# Designing a nanobody against L antigen family member 3

The target is L antigen family member 3 from Anthoathecata.

Target sequence: MEDKLFIYELELNVPFPTQRYAEIAYNTLRVDKEPSRGGCRKTISVNKCILTIALKAKEARVLRTASNSIFDHLSLIIETIDRFGPQVSSNS

Starting nanobody, numbered sequentially along the chain: EVQLVESGGGLVQPGGSLRLSCAASGRTSSIYAMGWFRQAPGQEREFVALIFWKSGTTDYSDSAKGRFTISRDNAKNTVYLQMNSLKPEDTGVYFCAARAVSRTTSYYWGQGTQVTVSS

All structures and outcomes here are computed, not measured, so real binding may differ.

## 1. Tyrosine 32 to tryptophan

The nanobody's Tyr32, in CDR1, rests against target Leu76 and Thr80. With tryptophan here, computed binding stays about level, and the starting design remains the parent. The larger ring reaches target Thr28 and hydrogen-bonds to Thr80, but nanobody Arg99 loses hydrogen bonds to target Glu79 and Thr80. The gains and losses may cancel.

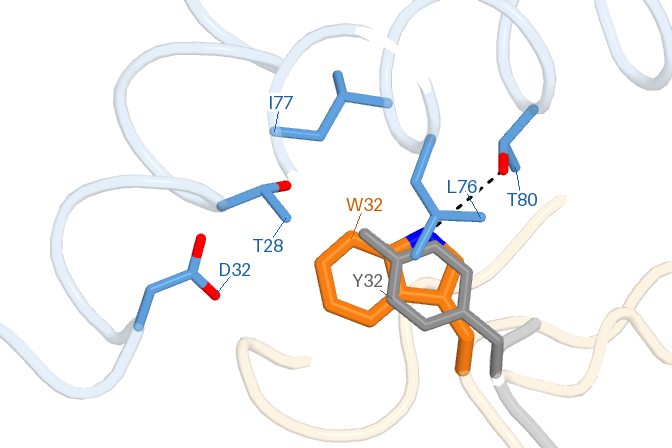
Tyrosine 32 (gray) to tryptophan (orange), with target Thr28, Leu76 and Thr80 in blue. The close-ups each come from a single predicted structure, whose polar contacts are dashed; the text goes by what most predictions agree on, which may be fewer bonds.

## 2. Tyrosine 107 to methionine

In CDR3, Tyr107 lies against target Arg83 and Phe84. The methionine variant is predicted to bind more tightly and becomes the parent. Met107 keeps only the Phe84 contact, and its flexible, nonpolar chain may fit that ring better than a rigid tyrosine does.

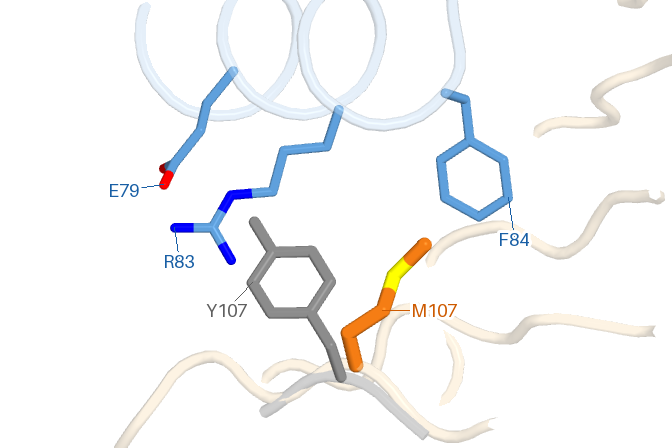
Tyrosine 107 to methionine, beside target Arg83 and Phe84.

## 3. Serine 55 to leucine

Ser55 in CDR2 touches target Val31. Leucine ranks worse than the parent. It contacts target Thr28 instead, suggesting that it is too bulky for the spot beside Val31.

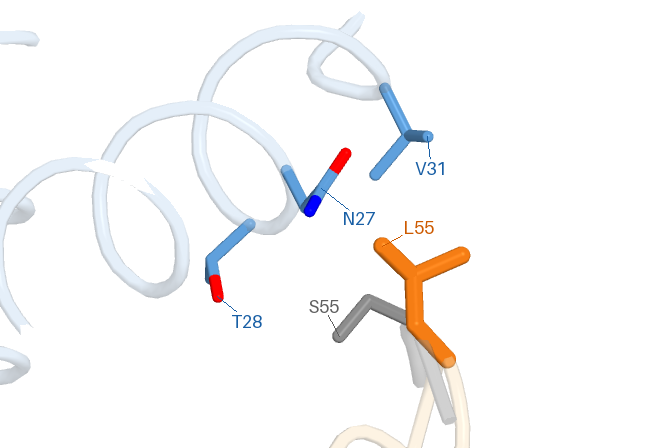
Serine 55 to leucine, near target Thr28 and Val31.

## 4. Threonine 57 to glycine

Thr57, also in CDR2, sits against target Ile24 and Asn27. Computed binding goes down with glycine. The position no longer holds a steady contact, and the missing side chain probably leaves this patch of helix uncovered.

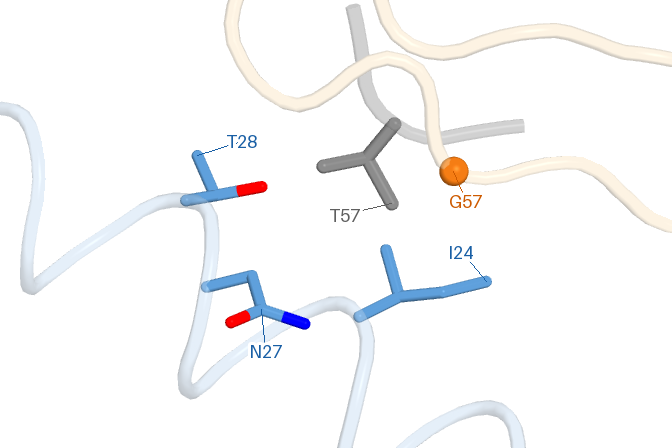
Threonine 57 to glycine, with target Ile24, Asn27 and Thr28.

## 5. Threonine 57 to histidine

This trial puts a polar ring where the nanobody's Thr57 meets target Ile24 and Asn27. The substitution is predicted to impair binding. The variant cannot be placed reliably on the target, so a poor fit for the ring is only a guess.

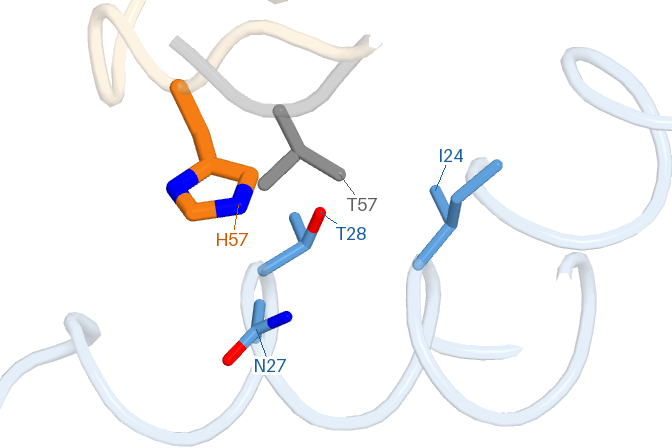
Threonine 57 to histidine, with target Ile24, Asn27 and Thr28.

## 6. Substitutions in CDR1 and CDR2

Four nanobody substitutions come together: tyrosine 32 to proline, leucine 50 to alanine, phenylalanine 52 to serine and threonine 57 to serine. In the parent, Tyr32 hydrogen-bonds to target His73, and the four residues together cover target Ile24, Asn27, Thr28, Leu76, Thr80 and Phe84.

The variant ranks far worse, and its position on the target is uncertain. Losing so much nonpolar surface is a likely cause, though this trial cannot single out one substitution.

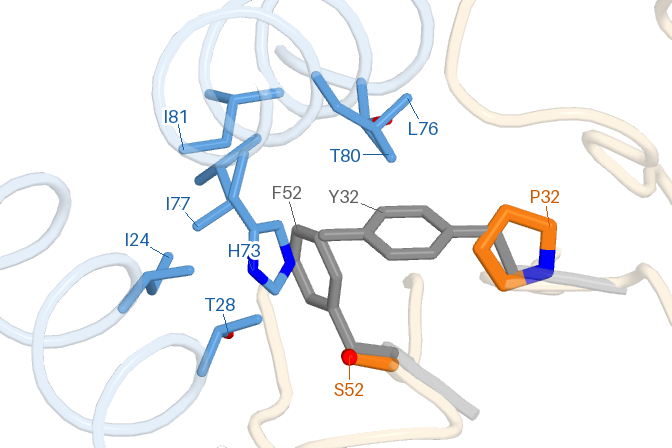
Tyrosine 32 to proline and phenylalanine 52 to serine, overlaid on the parent's pose near target Ile24, Thr28, Leu76 and Thr80.

## 7. Leucine 50 to lysine

Leu50 in CDR2 leans on target Phe84. With lysine, the nanobody is predicted to bind more weakly. Lys50 still touches Phe84 and adds a hydrogen bond to its backbone, while contacts with target Asn27 and the Glu79 backbone disappear elsewhere. Burying a charge beside an aromatic ring probably costs more than the new bond repays.

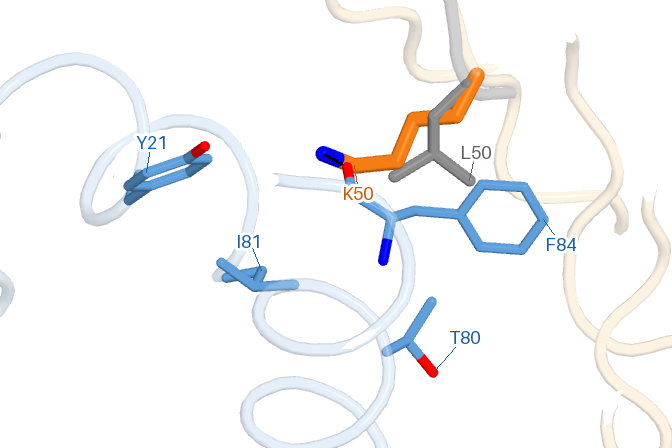
Leucine 50 to lysine, among target Thr80, Ile81 and Phe84.

## 8. Glycine 35 to proline

Gly35, at the end of CDR1, only grazes target Phe84. Computed binding goes down sharply with proline, and no dependable arrangement of the complex emerges. Proline's ring may distort the nanobody's strand or crowd the space that Phe84 occupies.

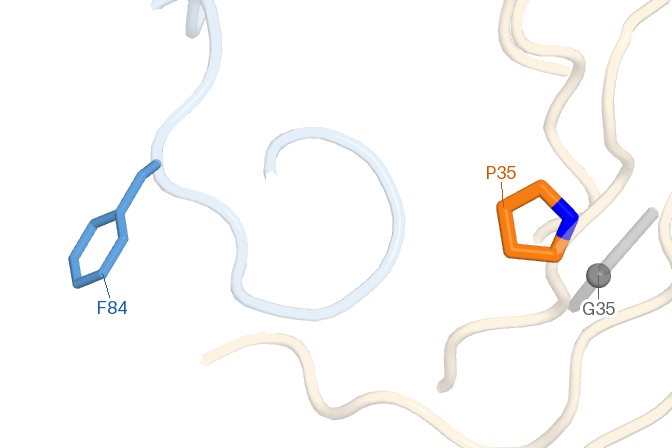
Glycine 35 to proline, near target Phe84.

## 9. Methionine 34 to leucine

Next door in CDR1, Met34 also has only marginal contact with target Phe84. The leucine variant ranks worse. That faint contact persists, while nanobody Thr57 loses touch with target Asn27. The contacts offer no clear explanation.

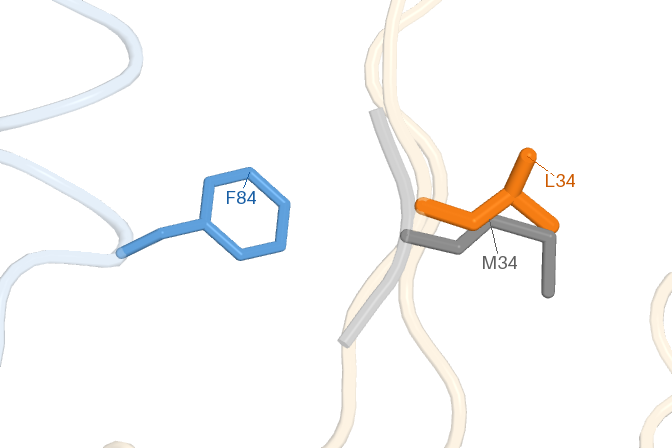
Methionine 34 to leucine, with target Phe84.

## 10. Tyrosine 32 to arginine

Arginine replaces the CDR1 tyrosine that hydrogen-bonds to target His73 and covers Leu76 and Thr80. This design is predicted to bind far more weakly, with no trustworthy pose to inspect. Since tryptophan is tolerated, the site seems to prefer an aromatic ring to a flexible, charged chain.

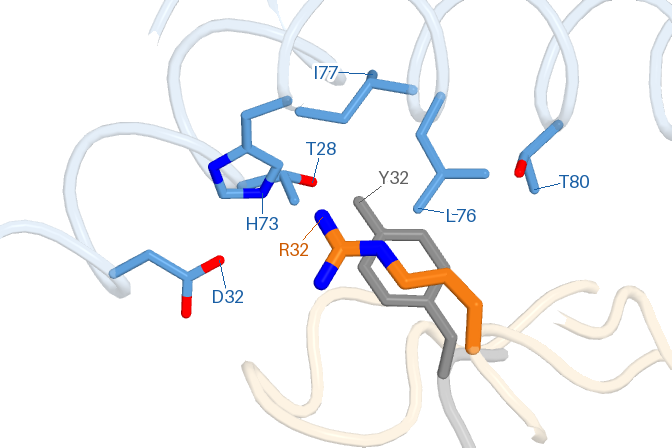
Tyrosine 32 to arginine, near target His73, Leu76 and Thr80.

## 11. Phenylalanine 52 to serine

Phe52 in CDR2 spans target Ile24, Thr28 and Thr80. Serine, now tried alone, is predicted to impair binding severely and leaves the binding geometry unresolved. The ring likely serves as a nonpolar bridge between two helical stretches of the target, and its loss could be enough to explain trial 6.

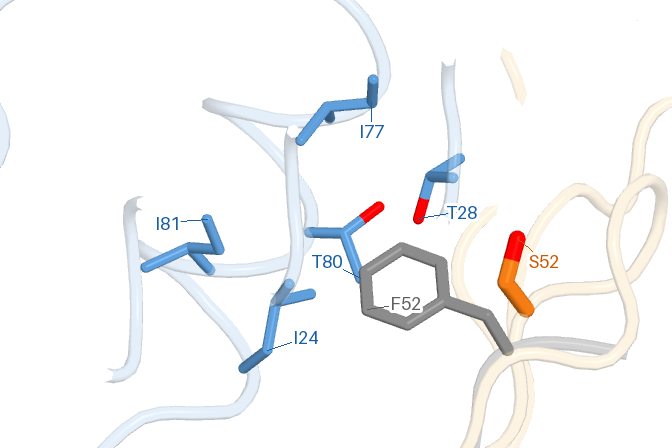
Phenylalanine 52 to serine, with target Ile24, Thr28 and Thr80.

## 12. Substitutions in all three CDRs

This trial combines tyrosine 32 to phenylalanine, phenylalanine 52 to tyrosine, threonine 58 to tryptophan and methionine 107 to isoleucine. In the parent, both rings touch target Thr80, the Thr58 backbone hydrogen-bonds to target Arg20, and Met107 meets target Phe84.

Computed binding goes down. On the nanobody, Phe32 gains target Thr28 and Ile77 but cannot hydrogen-bond to His73, and Tyr52 loses target Thr28. Trp58 keeps the backbone bond, while Ile107 adds target Gln87. The lost contacts may matter, but the four effects cannot be separated.

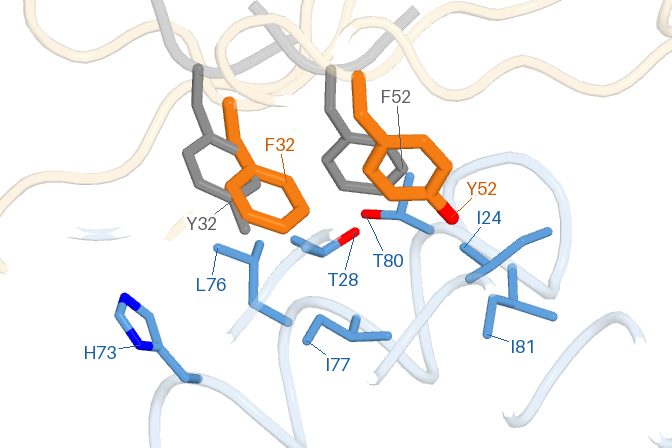
Tyrosine 32 to phenylalanine and phenylalanine 52 to tyrosine, with target Thr28, His73, Ile77 and Thr80.

## 13. Arginine 99 to leucine

Arg99 in CDR3 forms a salt bridge with target Glu79, hydrogen-bonds to that residue's backbone and to Thr80, and touches Phe84. It also sits near the target's positively charged Arg83.

Leucine ranks better, making this variant the parent. Leu99 nestles against target Thr80, Arg83 and Phe84. Nanobody Leu50, Thr105 and Met107 gain contacts with target Thr80, Glu79 and Arg83, respectively. Relief of charge repulsion and closer nonpolar packing probably outweigh the lost polar bonds.

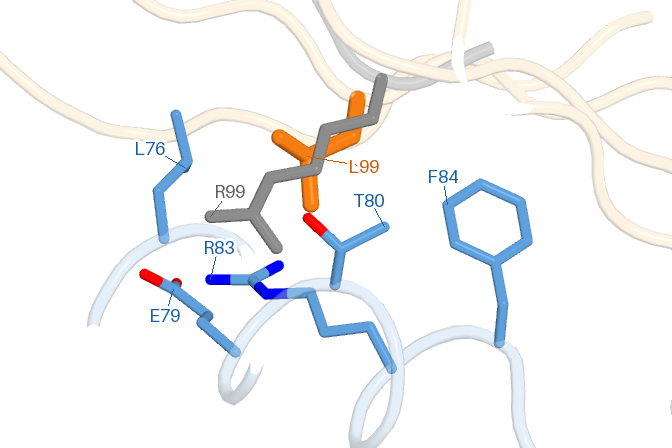
Arginine 99 to leucine, beside target Glu79, Thr80, Arg83 and Phe84.

## 14. Substitutions in CDR2 and CDR3

The nanobody changes are serine 55 to alanine, threonine 58 to isoleucine, arginine 103 to glycine and serine 106 to aspartate. Beforehand, Ser55 touches target Val31, Thr58 brushes target Ile24, and the other two make no lasting contact.

Computed binding goes up, and all four pass into the new parent. Ala55 touches both target Thr28 and Val31, Asp106 skims target Arg83, and Ile58 and Gly103 have no consistent partner. A snug methyl group or a less positive CDR3 near Arg83 could help, but neither is tested alone.

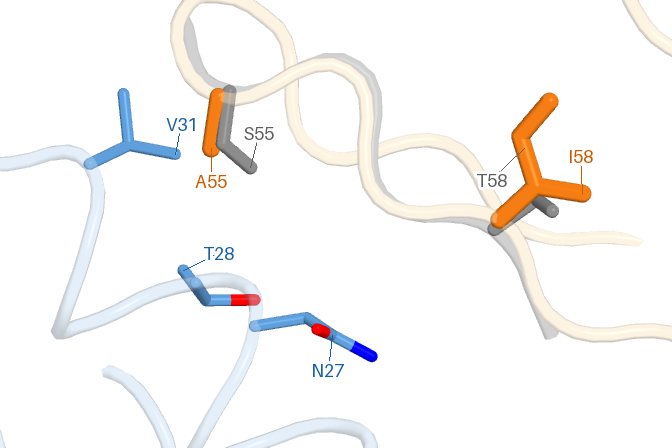
Serine 55 to alanine and threonine 58 to isoleucine, with target Asn27, Thr28 and Val31.

## 15. Threonine 57 to isoleucine

The parent's Thr57 now touches target Ile24 and hydrogen-bonds to Thr28. The isoleucine variant is predicted to bind more weakly. It contacts target Ile24, Asn27 and Thr28 but lacks the hydroxyl for that bond, and nanobody Tyr32 loses its packing against target His73. Extra nonpolar contact apparently does not replace a small polar side chain here.

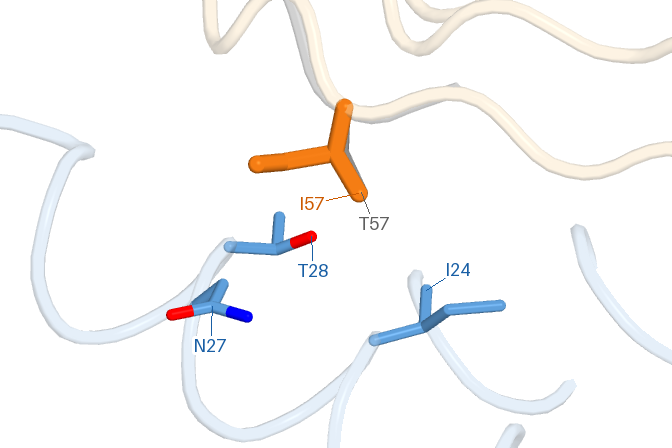
Threonine 57 to isoleucine, with target Ile24, Asn27 and Thr28.

## 16. Methionine 34 to proline

Met34 in CDR1 still lies just within reach of target Phe84. Proline ranks about the same, so the parent is kept. Pro34 makes a similarly faint contact, while nanobody Leu99 loses its contact with Phe84. The contacts do not explain why proline is tolerated here when leucine is not.

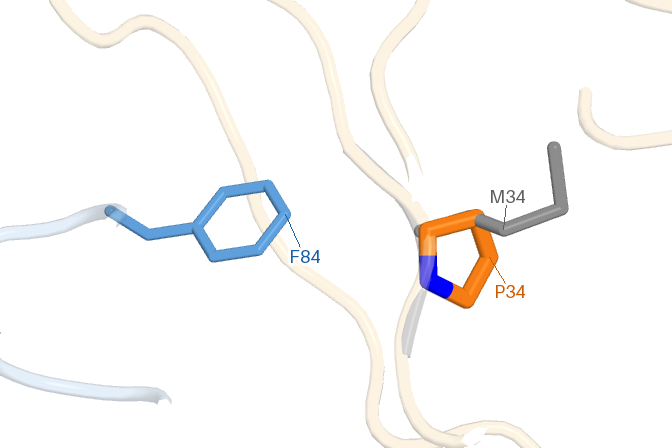
Methionine 34 to proline, with target Phe84.

## The resulting design

The best design comes from trial 14 and ranks far better than the start. It carries serine 55 to alanine, threonine 58 to isoleucine, arginine 99 to leucine, arginine 103 to glycine, serine 106 to aspartate and tyrosine 107 to methionine.

Final sequence: EVQLVESGGGLVQPGGSLRLSCAASGRTSSIYAMGWFRQAPGQEREFVALIFWKAGTIDYSDSAKGRFTISRDNAKNTVYLQMNSLKPEDTGVYFCAALAVSGTTDMYWGQGTQVTVSS

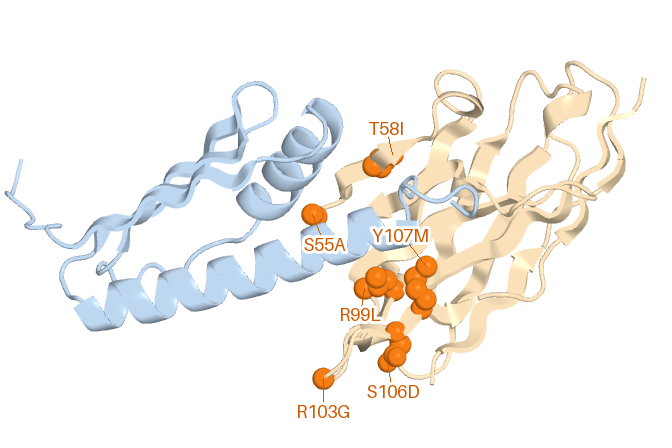
The final complex, with the target pale blue, the nanobody pale orange and the substituted side chains as orange spheres.

## What this target wants from a binder

The predictions favor a largely nonpolar face laid across the target's helices. Target Phe84 is surrounded by nanobody Phe37, Phe47, Leu50, Ala97, Leu99 and Met107. Uncharged, hydrophobic side chains suit this cluster, even at the price of a salt bridge.

Aromatic rings are favored at nanobody position 32, over target Leu76 and Thr80, and at position 52, across target Ile24, Thr28, Ile77 and Thr80. Nearby, position 55 does best small and position 57 as threonine. The modelled interface also has polar links from nanobody Tyr32, Asp59 and Thr105 to target His73, Arg20 and Glu79, respectively.

The predictions argue against positive charge at nanobody positions 32, 50 and 99, bulk at 55, leucine at 34, proline at 35 and loss of the ring at 52.